A tyrosine on a loop of the target, a glyoxalase/fosfomycin resistance/dioxygenase domain-containing protein from the Terrabacteria group, is the landmark of this site. The rest is made of strands bearing both hydrophobic and polar side chains, further loops and a little helix.

The target sequence: MKITTFNPQIITKNAEPLMKLFQELGFEKRHDQEGIGELNVEGIRMKNDDGFYLDISIPETLPAAAKEEKLLPHDMVVIRMNVDDFDAAYQVLEKQGFRNVYANGTVDTKSSRSAVMISPTGFGINVIQHIKH

The starting design, an 89-residue minibinder: SAELEARQRLLILLRIMSFGNYPDEDDEDYDDEDYWEDYFSKEEYKLAAKIIYERGMAFIKQGPSEEEFHEFAGKLLPKVQKALKEFRQ

This is the structural model for those sequences.
Amino acid sequence: MKITTFNPQIITKNAEPLMKLFQELGFEKRHDQEGIGELNVEGIRMKNDDGFYLDISIPETLPAAAKEEKLLPHDMVVIRMNVDDFDAAYQVLEKQGFRNVYANGTVDTKSSRSAVMISPTGFGINVIQHIKH
Amino acid sequence: SAELEARQRLLILLRIMSFGNYPDEDDEDYDDEDYWEDYFSKEEYKLAAKIIYERGMAFIKQGPSEEEFHEFAGKLLPKVQKALKEFRQ
């Protein structure tokens, strides 16, 4: 099992201050290219010249009630961890006490399989394997 | 408390769909249009968020244990994915 990407993913009530900060630190939006940015407005990927990625949620589509301060009292960070063997990584994390937030459900698309797994004390890892057709 | 934990878990469920599973720029599939077709539109995110929030809050009001909420979340995911598939068609 090999980790191919390892970067923070930030869950926030307001992405704009973080985007401004990381732009000042040399990051650029990478998945906001023509045609792509309009398809995925809830998440922004940023990258700097040294190849570091950062992902930020953009809460524009959340219901107003879900944006209440009580549900998200502070920003949250999970680690995106791309791997070449999802099942192997999943088993390692389970052995260490992590649990999939969707129980046994993976988020599957044509091109990926993923699960966000949370430790008993709240540390989160988003395990992703990109799958060829 | 169990209710506070369930509310925090619900927030995580709401936000997971927003990150997308973007390919890295050095991935050989980066220029593959099928990867980019996997991303959800704003309307699709609205639909997913609505289902997750409404069903999640209704369940939280029943006073579930941590384990009951965990099992609920597992049953919720395929319903969300089915709704998104039907909406996209």
């Amino acid at each position: 099992m090999k980790i191919t990407t390892f970067n923070p993913q930030i869950i926030t009530k307001n992405a704009e201050p973080l985007m401004k900060l990381f732009q000042e630190l040399g990051f650029e939006k990478r998945h906001d290219q023509e045609g792509i940015g309009e398809l995925n407005v809830e998440g922004i990927r940023m990258k700097n010249d040294d190849g570091f990625y950062l992902d930020i949620s953009i809460p524009e589509t959340l219901p107003a009630a879900a944006k209440e301060e009580k549900l998200l009292p502070h920003d949250m960070v999970v680690i995106r961890m791309n791997v070449d063997d999802f099942d192997a990584a999943y088993q390692v994390l389970e052995k260490q006490g992590f649990r999939n937030v969707y129980a046994n459900g993976t988020v599957d698309t044509k091109s990926s399989r993923s699960a966000v797994m949370i430790s008993p004390t709240g540390f989160g890892i988003n395990v992703i394997q990109h799958i060829k057709h | 408390s169990a209710e506070l934990e369930a509310r925090q878990r619900l927030l995580i469920l709401l936000r997971i769909m927003s990150f997308g599973n973007y390919p890295d720029e050095d991935d050989e599939d980066y220029d593959d249009e099928d990867y980019w077709e996997d991303y959800f539109s704003k309307e699709e995110y609205k639909l997913a968020a609505k289902i997750i929030y409404e069903r999640g809050m209704a369940f939280i009001k029943q006073g579930p244990s941590e384990e009951e909420f965990h099992e609920f979340a597992g049953k919720l995911l395929p319903k969300v994915q089915k709704a998104l598939k039907e909406f996209r068609q």

Nobody has measured binding here; the structures and outcomes are all computed.

At the start, binder helices 1 and 4 both touch that tyrosine, target Tyr102. The loop after helix 1 runs across target Arg30, Arg45, Lys47 and Arg80, while helix 3 lies by target Thr61 and Leu71. Each round mutates the baseline, the best design so far, and mutations carry forward only when the variant improves on it. Residues are the binder's unless marked as the target's.

Round 1 tries R15E+E67Y, and the predicted consequence is weaker binding. In helix 1, Glu15 still touches target Ile11 and Pro59 but loses the arginine's hydrogen bond to target Ser57 and its contact with target Leu62. In helix 4, Tyr67 cannot replace the glutamate's salt bridge to target Arg99. Either loss could be responsible.

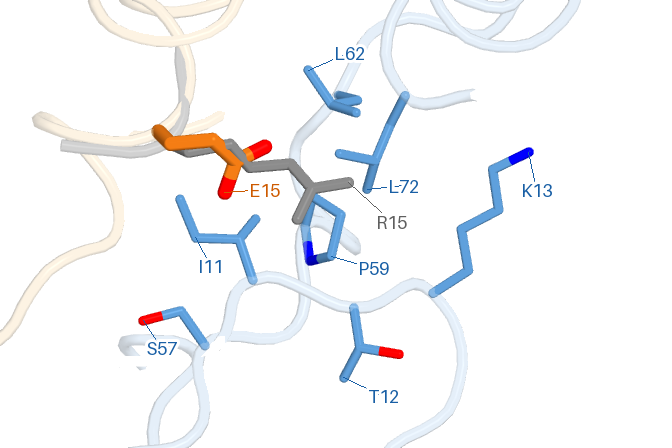
R15E near target Ile11, Ser57 and Pro59, with the old side chain gray, the new one orange and target residues blue. These views use one predicted model apiece and draw its polar contacts as dashes; only those that persist from model to model count as bonds in the text.

Round 2 brings S18A+G20N+D24N, which the model estimates will boost binding. Ala18 keeps the serine's contact with target Glu42, and in the loop Asn20 gains a backbone hydrogen bond to target Arg80. Asn24 trades the aspartate's salt bridges with target Arg45 and Arg80 for hydrogen bonds to target Asn7 and Arg45, while the backbones of Tyr22 and Pro23 also engage target Arg45. A better-seated loop may outweigh the lost charge pairing. All three mutations enter the baseline.

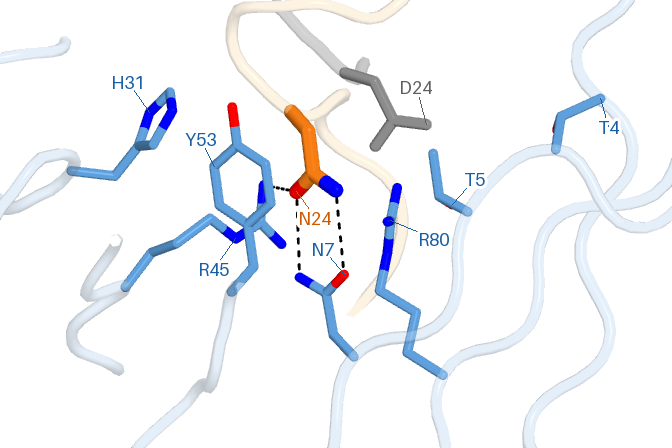
D24N among target Thr5, Asn7, Arg45 and Arg80.

In round 3, the predicted affinity of P23E+Y39S+K42Y comes out behind the baseline. Glu23 adds a hydrogen bond to target His130, and Tyr42 in helix 3 settles against target Val41 and Thr61. However, the small Ser39 gives up most of the ring's packing against target Leu39 and Asn40, and Tyr22 loses its backbone bond to target Arg45. The gains apparently do not cover the losses.

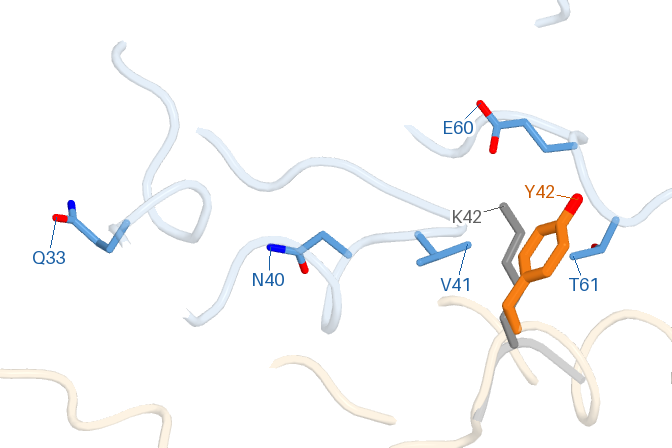
K42Y beside target Val41 and Thr61.

With R9Q+Y30F+F40I in round 4, modelled target engagement is reduced. Gln9 removes a positive charge from beside target Arg99, which ought to help. But Phe30 lets go of target His31, Ile40 finds no steady partner, and the backbone bond from Leu13 to target Tyr102 disappears. These losses may mask any relief from repulsion.

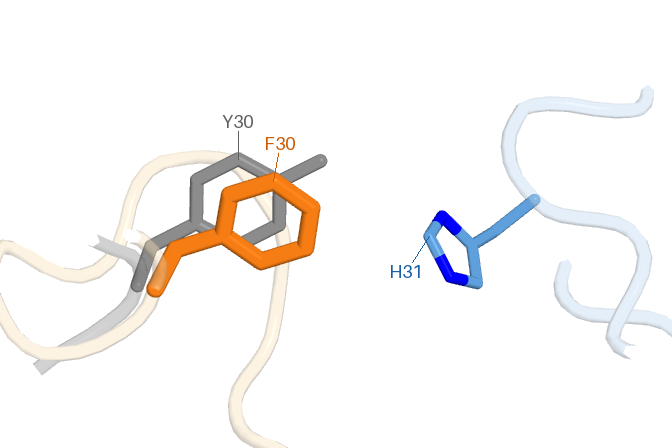
Y30F with target His31.

Round 5 tries R9K+A73S, and the predicted consequence is much stronger binding. The pose shifts. Where Arg9 sat near the like charge of target Arg99, Lys9 forms a salt bridge with target Glu69 and rests on target Leu71. In helix 4, Ser73 stays against target Tyr102 and adds a hydrogen bond to the backbone of target Val101, which alanine's side chain cannot make.

Helix 1 also changes partners, with Leu10 now on target Met76 and Leu11 on target Val101 and Ile118. Since lysine is positive too, the gain probably reflects this new seating, and neither mutation can take sole credit. Both join the baseline.

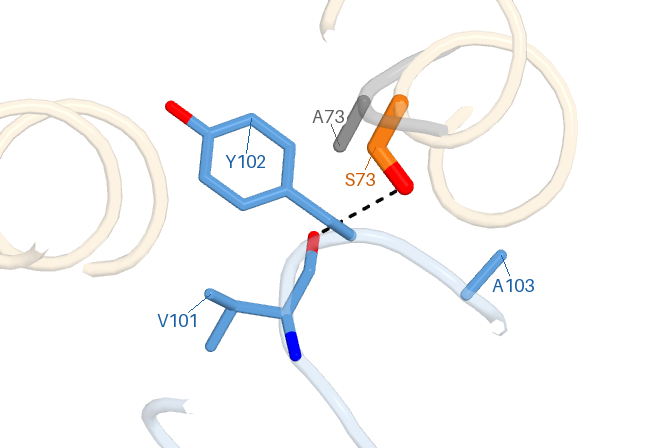
A73S next to target Val101, Tyr102 and Ala103.

For Y35D+Y45I in round 6, the model estimates essentially no change in binding. Asp35 in helix 2 loses the ring's contacts with target Ser111 and His130, and position 45 in helix 3 exchanges target Asn40 and Glu42 for target Thr61. Either these tyrosines contribute little, or new contacts, such as Asn24 against target His130, compensate. The baseline stays.

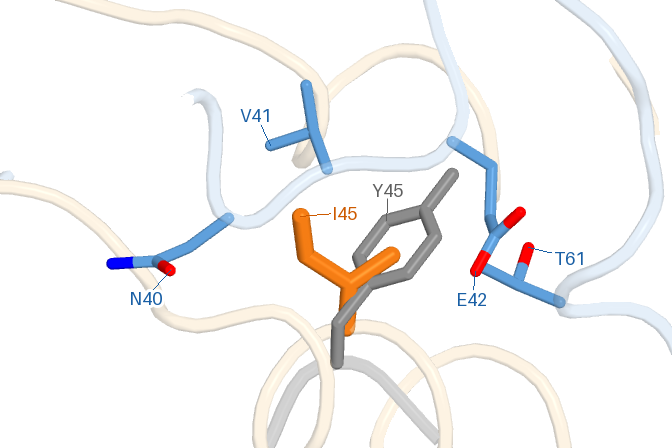
Y45I with target Asn40, Glu42 and Thr61.

In round 7, the computed affinity of N20G+S73I+L77S falls far behind, and the binder cannot be placed reliably. In the baseline, Asn20 and Ser73 hydrogen-bond to the backbones of target Glu42 and Val101, respectively, and Leu77 covers target Tyr102, Gly105 and Thr106. Removing those polar groups along with the leucine's bulk plausibly loosens the loop and helix 4 together.

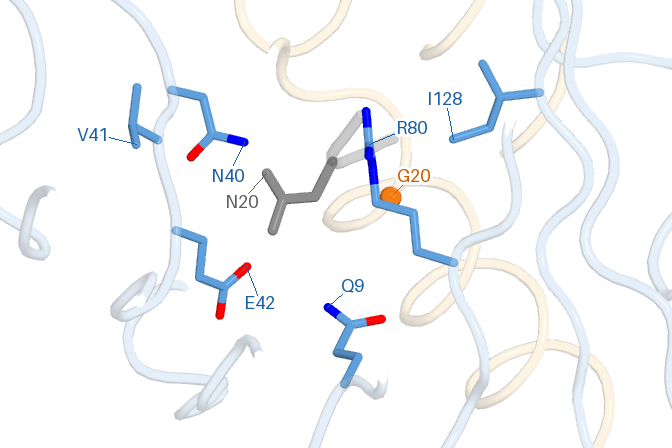
N20G near target Glu42 and Arg80, with the variant laid onto the baseline pose.

Round 8 introduces L11F+N24A+Y53R, and predicted engagement drops sharply. In a shifted pose, Phe11 keeps target Ile118 but loses target Val101, and Ala24 has no amide to offer target Asn7 and Arg45. Arg53 in helix 3 pairs with target Glu38, abandoning the tyrosine's place against target Ala65, Ala66, Glu69 and Leu71. The Lys9 salt bridge goes too, so the new ion pair seems a poor exchange.

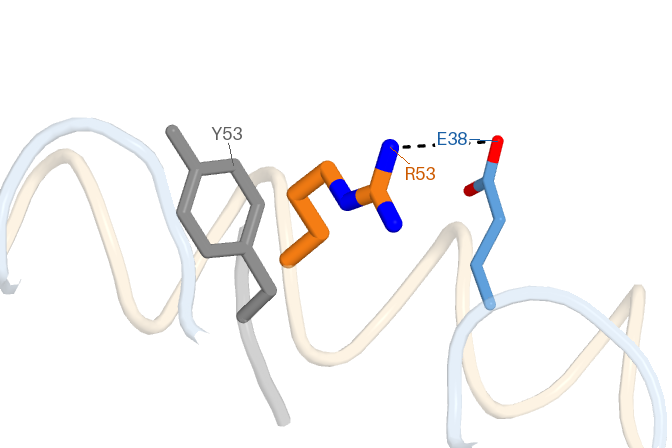
Y53R and target Glu38, with the old binder laid onto the new pose.

The expected consequence of P23E+K42T, in round 9, is weaker binding. Glu23 preserves the backbone bond to target Arg45. Thr42 merely touches target Val41, whereas Lys42 hydrogen-bonds to the backbone of target Glu34, Gly37 and Glu38. Threonine may be too short for that loop, although P23E has now appeared in two weaker variants and could share the blame.

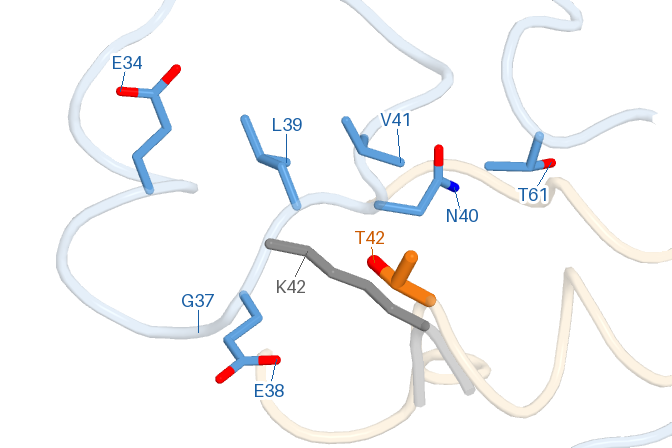
K42T with target Glu34, Gly37, Glu38 and Val41.

Round 10 tests K9R+K42S+M57R, which the model estimates will greatly diminish binding. No dependable pose emerges, so only the old contacts can guide us. Lys9 and, from helix 3, Met57 both meet target Glu69, where two bulky guanidinium groups may not fit despite their favorable charge. Ser42, like threonine, lacks the lysine's reach.

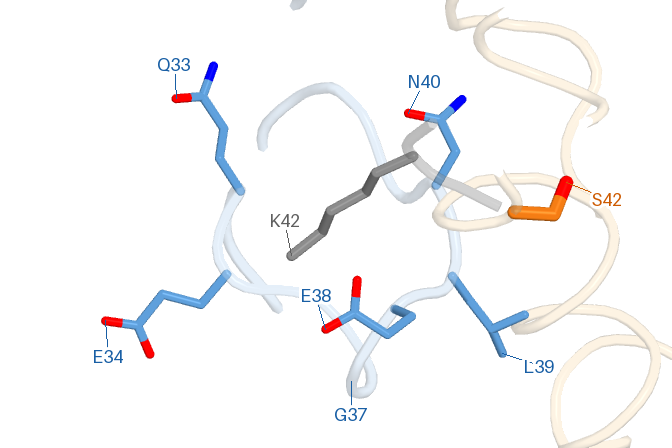
K42S by target Glu34, Gly37 and Glu38, with the variant placed on the baseline pose.

In round 11, N24I+E28M+F40N comes out far behind in predicted affinity, with its placement uncertain. Isoleucine cannot reproduce the hydrogen bonds of Asn24 to target Asn7 and Arg45, and Asn40 removes a loop aromatic that lies on target Val107 and Thr109. Glu28 only grazes target Lys132, making its replacement the less likely cause.

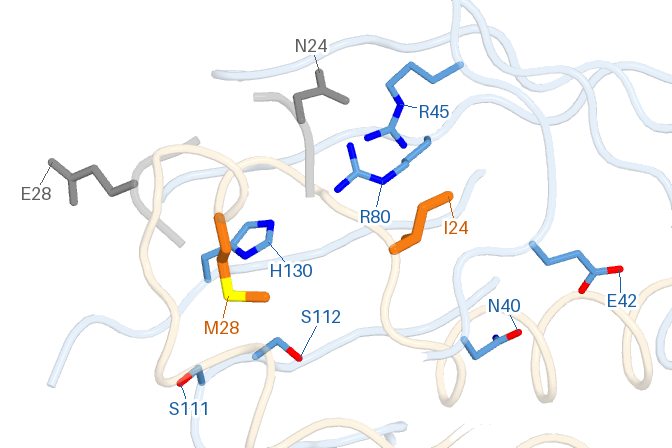
N24I+E28M overlaid on the baseline pose, with target Arg45, Arg80 and His130.

Round 12 makes L10D+R15L+E25L, and modelled engagement is much reduced. Asp10 puts a charge where leucine lay on the hydrophobic target Met76. As the pose shifts, Leu15 meets target Leu62 instead of holding target Val101 and Tyr102. Leu25 gains a backbone bond to target Arg45 but forfeits the salt bridge to target Arg30. Each swap plausibly mismatches its old surroundings.

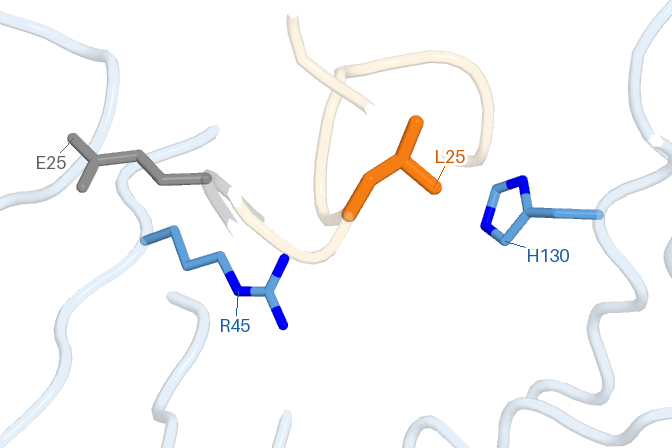
E25L with target Arg45 and His130, the old binder superposed on the new pose.

For L13I+D26R+Y45L in round 13, the predicted consequence is much weaker binding. The binder moves, and the β-branched Ile13 leaves target Leu71 and Leu72. Arg26 loses the aspartate's salt bridge to target Lys47 and hydrogen bond to target Tyr53; a positive charge probably suits this basic patch poorly. Leu45 goes to target Thr61, as Ile45 did without net cost, which points toward the other two mutations.

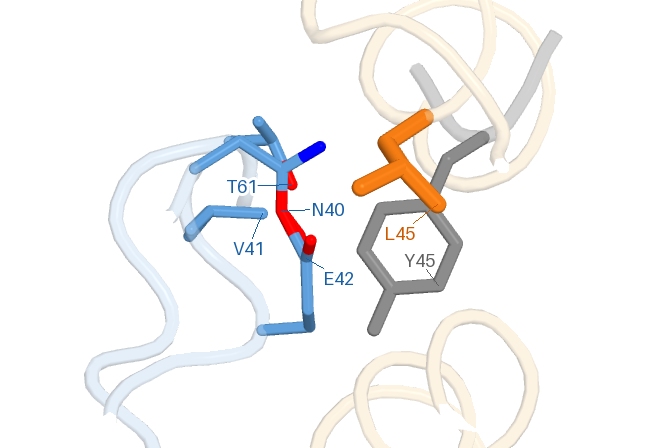
Y45L among target Asn40, Glu42 and Thr61.

Round 14 tries M17I+S73I, and the model estimates a large loss of binding. Ile17 in helix 1 no longer reaches target Ile11. Ile73 loses the serine's hydrogen bond to target Val101 and its packing with target Tyr102. Both alanine and serine can sit against that ring, which suggests room for only a small side chain, though M17I may contribute as well.

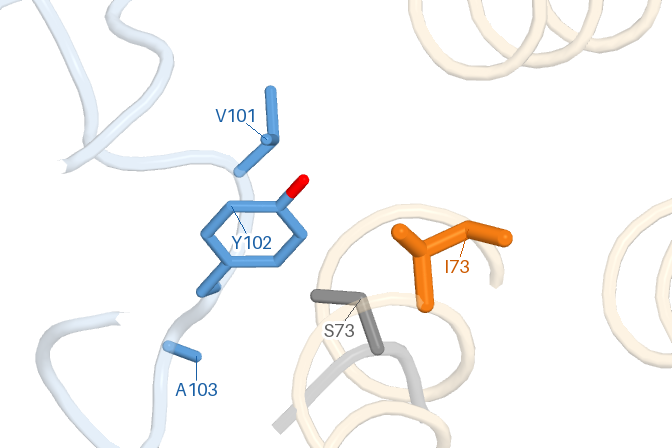
S73I beside target Val101 and Tyr102.

In round 15, the computed affinity of R7A+L11R+R15V trails the baseline by a wide margin. Ala7 drops the hydrogen bonds to the backbone of target Ser119 and Pro120. Arg11 still touches target Val101 and Ile118 but brings charge onto a hydrophobic surface. Val15 keeps its packing yet loses the side-chain bond to target Val101, and Ser73 disengages too. Helix 1 seems to need suitable chemistry as well as contact.

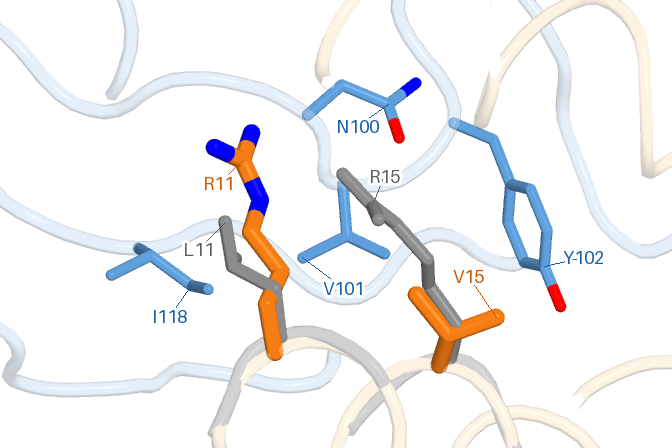
R15V+L11R with target Val101, Tyr102 and Ile118.

With K9A+N20K+Y39Q in round 16, predicted engagement is reduced. Ala9 cannot pair with target Glu69, and Lys20 exchanges the asparagine's hydrogen bond to target Glu42 for contact with target Val41. Gln39 leaves target Leu39 and Asn40. As with serine earlier, losing the ring at 39 accompanies a decline, though neither round isolates it.

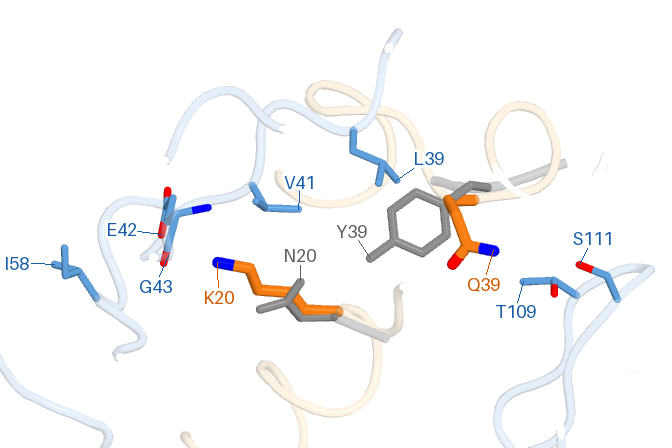
N20K+Y39Q with target Leu39, Val41, Glu42 and Thr109.

Round 17 tests N24W+D27L, and the expected consequence is far weaker binding, without a trustworthy pose. In the baseline these loop residues hydrogen-bond to the strands, Asn24 with target Asn7 and Arg45, and Asp27 with target Thr5 and Asn82. Larger, greasier side chains would probably crowd that surface and leave its polar groups unsatisfied.

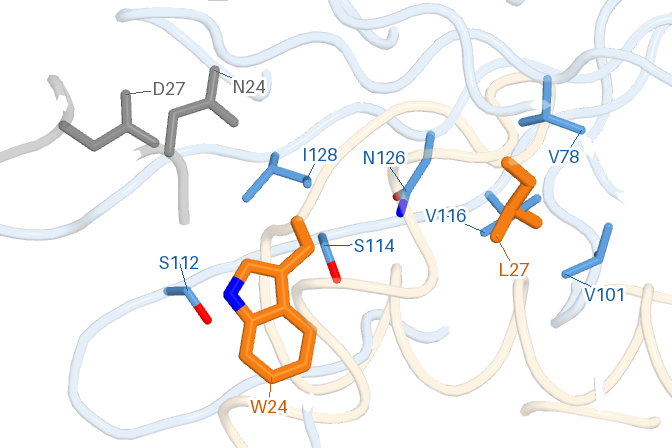
N24W+D27L laid onto the baseline pose, with target Ser114, Val116, Asn126 and Ile128.

For L14K+D38N+K50T in round 18, the model estimates greatly diminished binding. Lys14 engages target Val101 and Tyr102, where leucine made only glancing contacts. Asn38 in helix 2 trades the aspartate's hold around target Lys110 for hydrogen bonds to target Thr109, Ser111 and Ser112, and Thr50 loses just a brush with target Pro63. These local contacts do not explain the result. The shifted pose may, since it takes Lys9 off target Glu69 and Leu10 off target Met76.

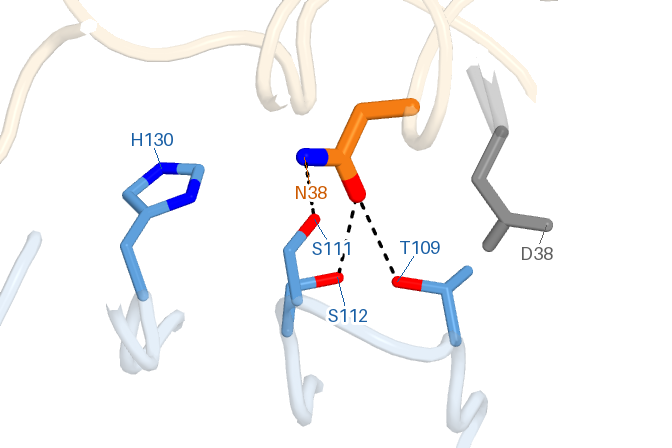
D38N with target Thr109, Ser111 and Ser112, the old binder set onto the new pose.

In round 19, the predicted affinity of Y22M+N24E+L77G comes out far behind, and the model finds no convincing placement. Met22 removes a ring that lies against target His31, Ile36 and Val41, Glu24 lengthens and charges a well-connected side chain, and Gly77 strips away packing on target Tyr102 while possibly destabilizing helix 4. Any of these could matter.

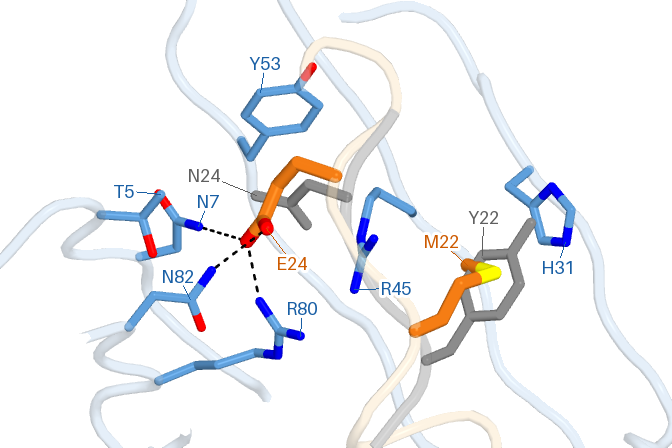
Y22M+N24E with target Asn7, His31, Arg45 and Arg80.

The best design overall is the round 5 variant, carrying R9K+S18A+G20N+D24N+A73S. It is predicted to bind far better than the start, with a confidently modelled interface.

Its sequence: SAELEARQKLLILLRIMAFNNYPNEDDEDYDDEDYWEDYFSKEEYKLAAKIIYERGMAFIKQGPSEEEFHEFSGKLLPKVQKALKEFRQ

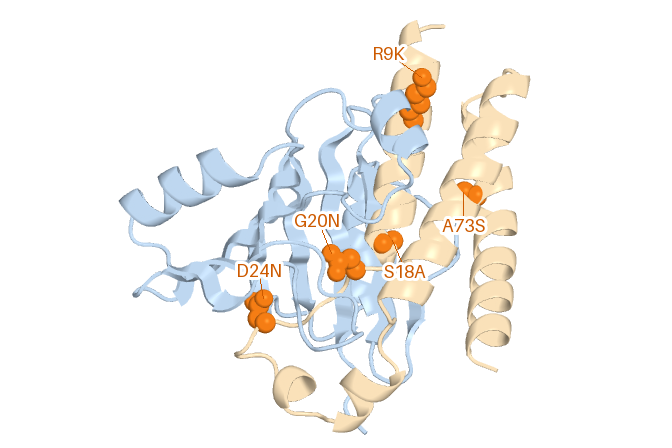
The whole final complex, with the target pale blue, the binder pale orange and side chains that differ from the start as orange spheres.

The predictions favor a binder that holds the target's Val101–Tyr102 loop with two helices, though every positional preference is inferred from grouped mutations. Helix 1 supplies Arg15 to bond with that loop's backbone, while helix 4 supplies a small hydrogen-bonding Ser73 and a hydrophobic Leu77. Elsewhere on helix 1, they favor leucines at 10, 11 and 13 for the hydrophobic surface, Met17 against target Ile11, Arg7 for backbone bonds, and lysine at 9 facing target Glu69.

Across the polar strands, they favor asparagines at 20 and 24, the Tyr22 ring, and acids at 25 to 27 for target Arg30, Lys47 and nearby polar groups. Aromatics at 39 and 40 and the long Lys42 hold the flanking loops, while 35 and 45 look more forgiving. They argue against charge at 10 or 11, hydrophobic replacements at 24 to 27, a positive residue at 26, bulk at 73 and trimming at 42 or 77, even when the variant picks up new contacts elsewhere.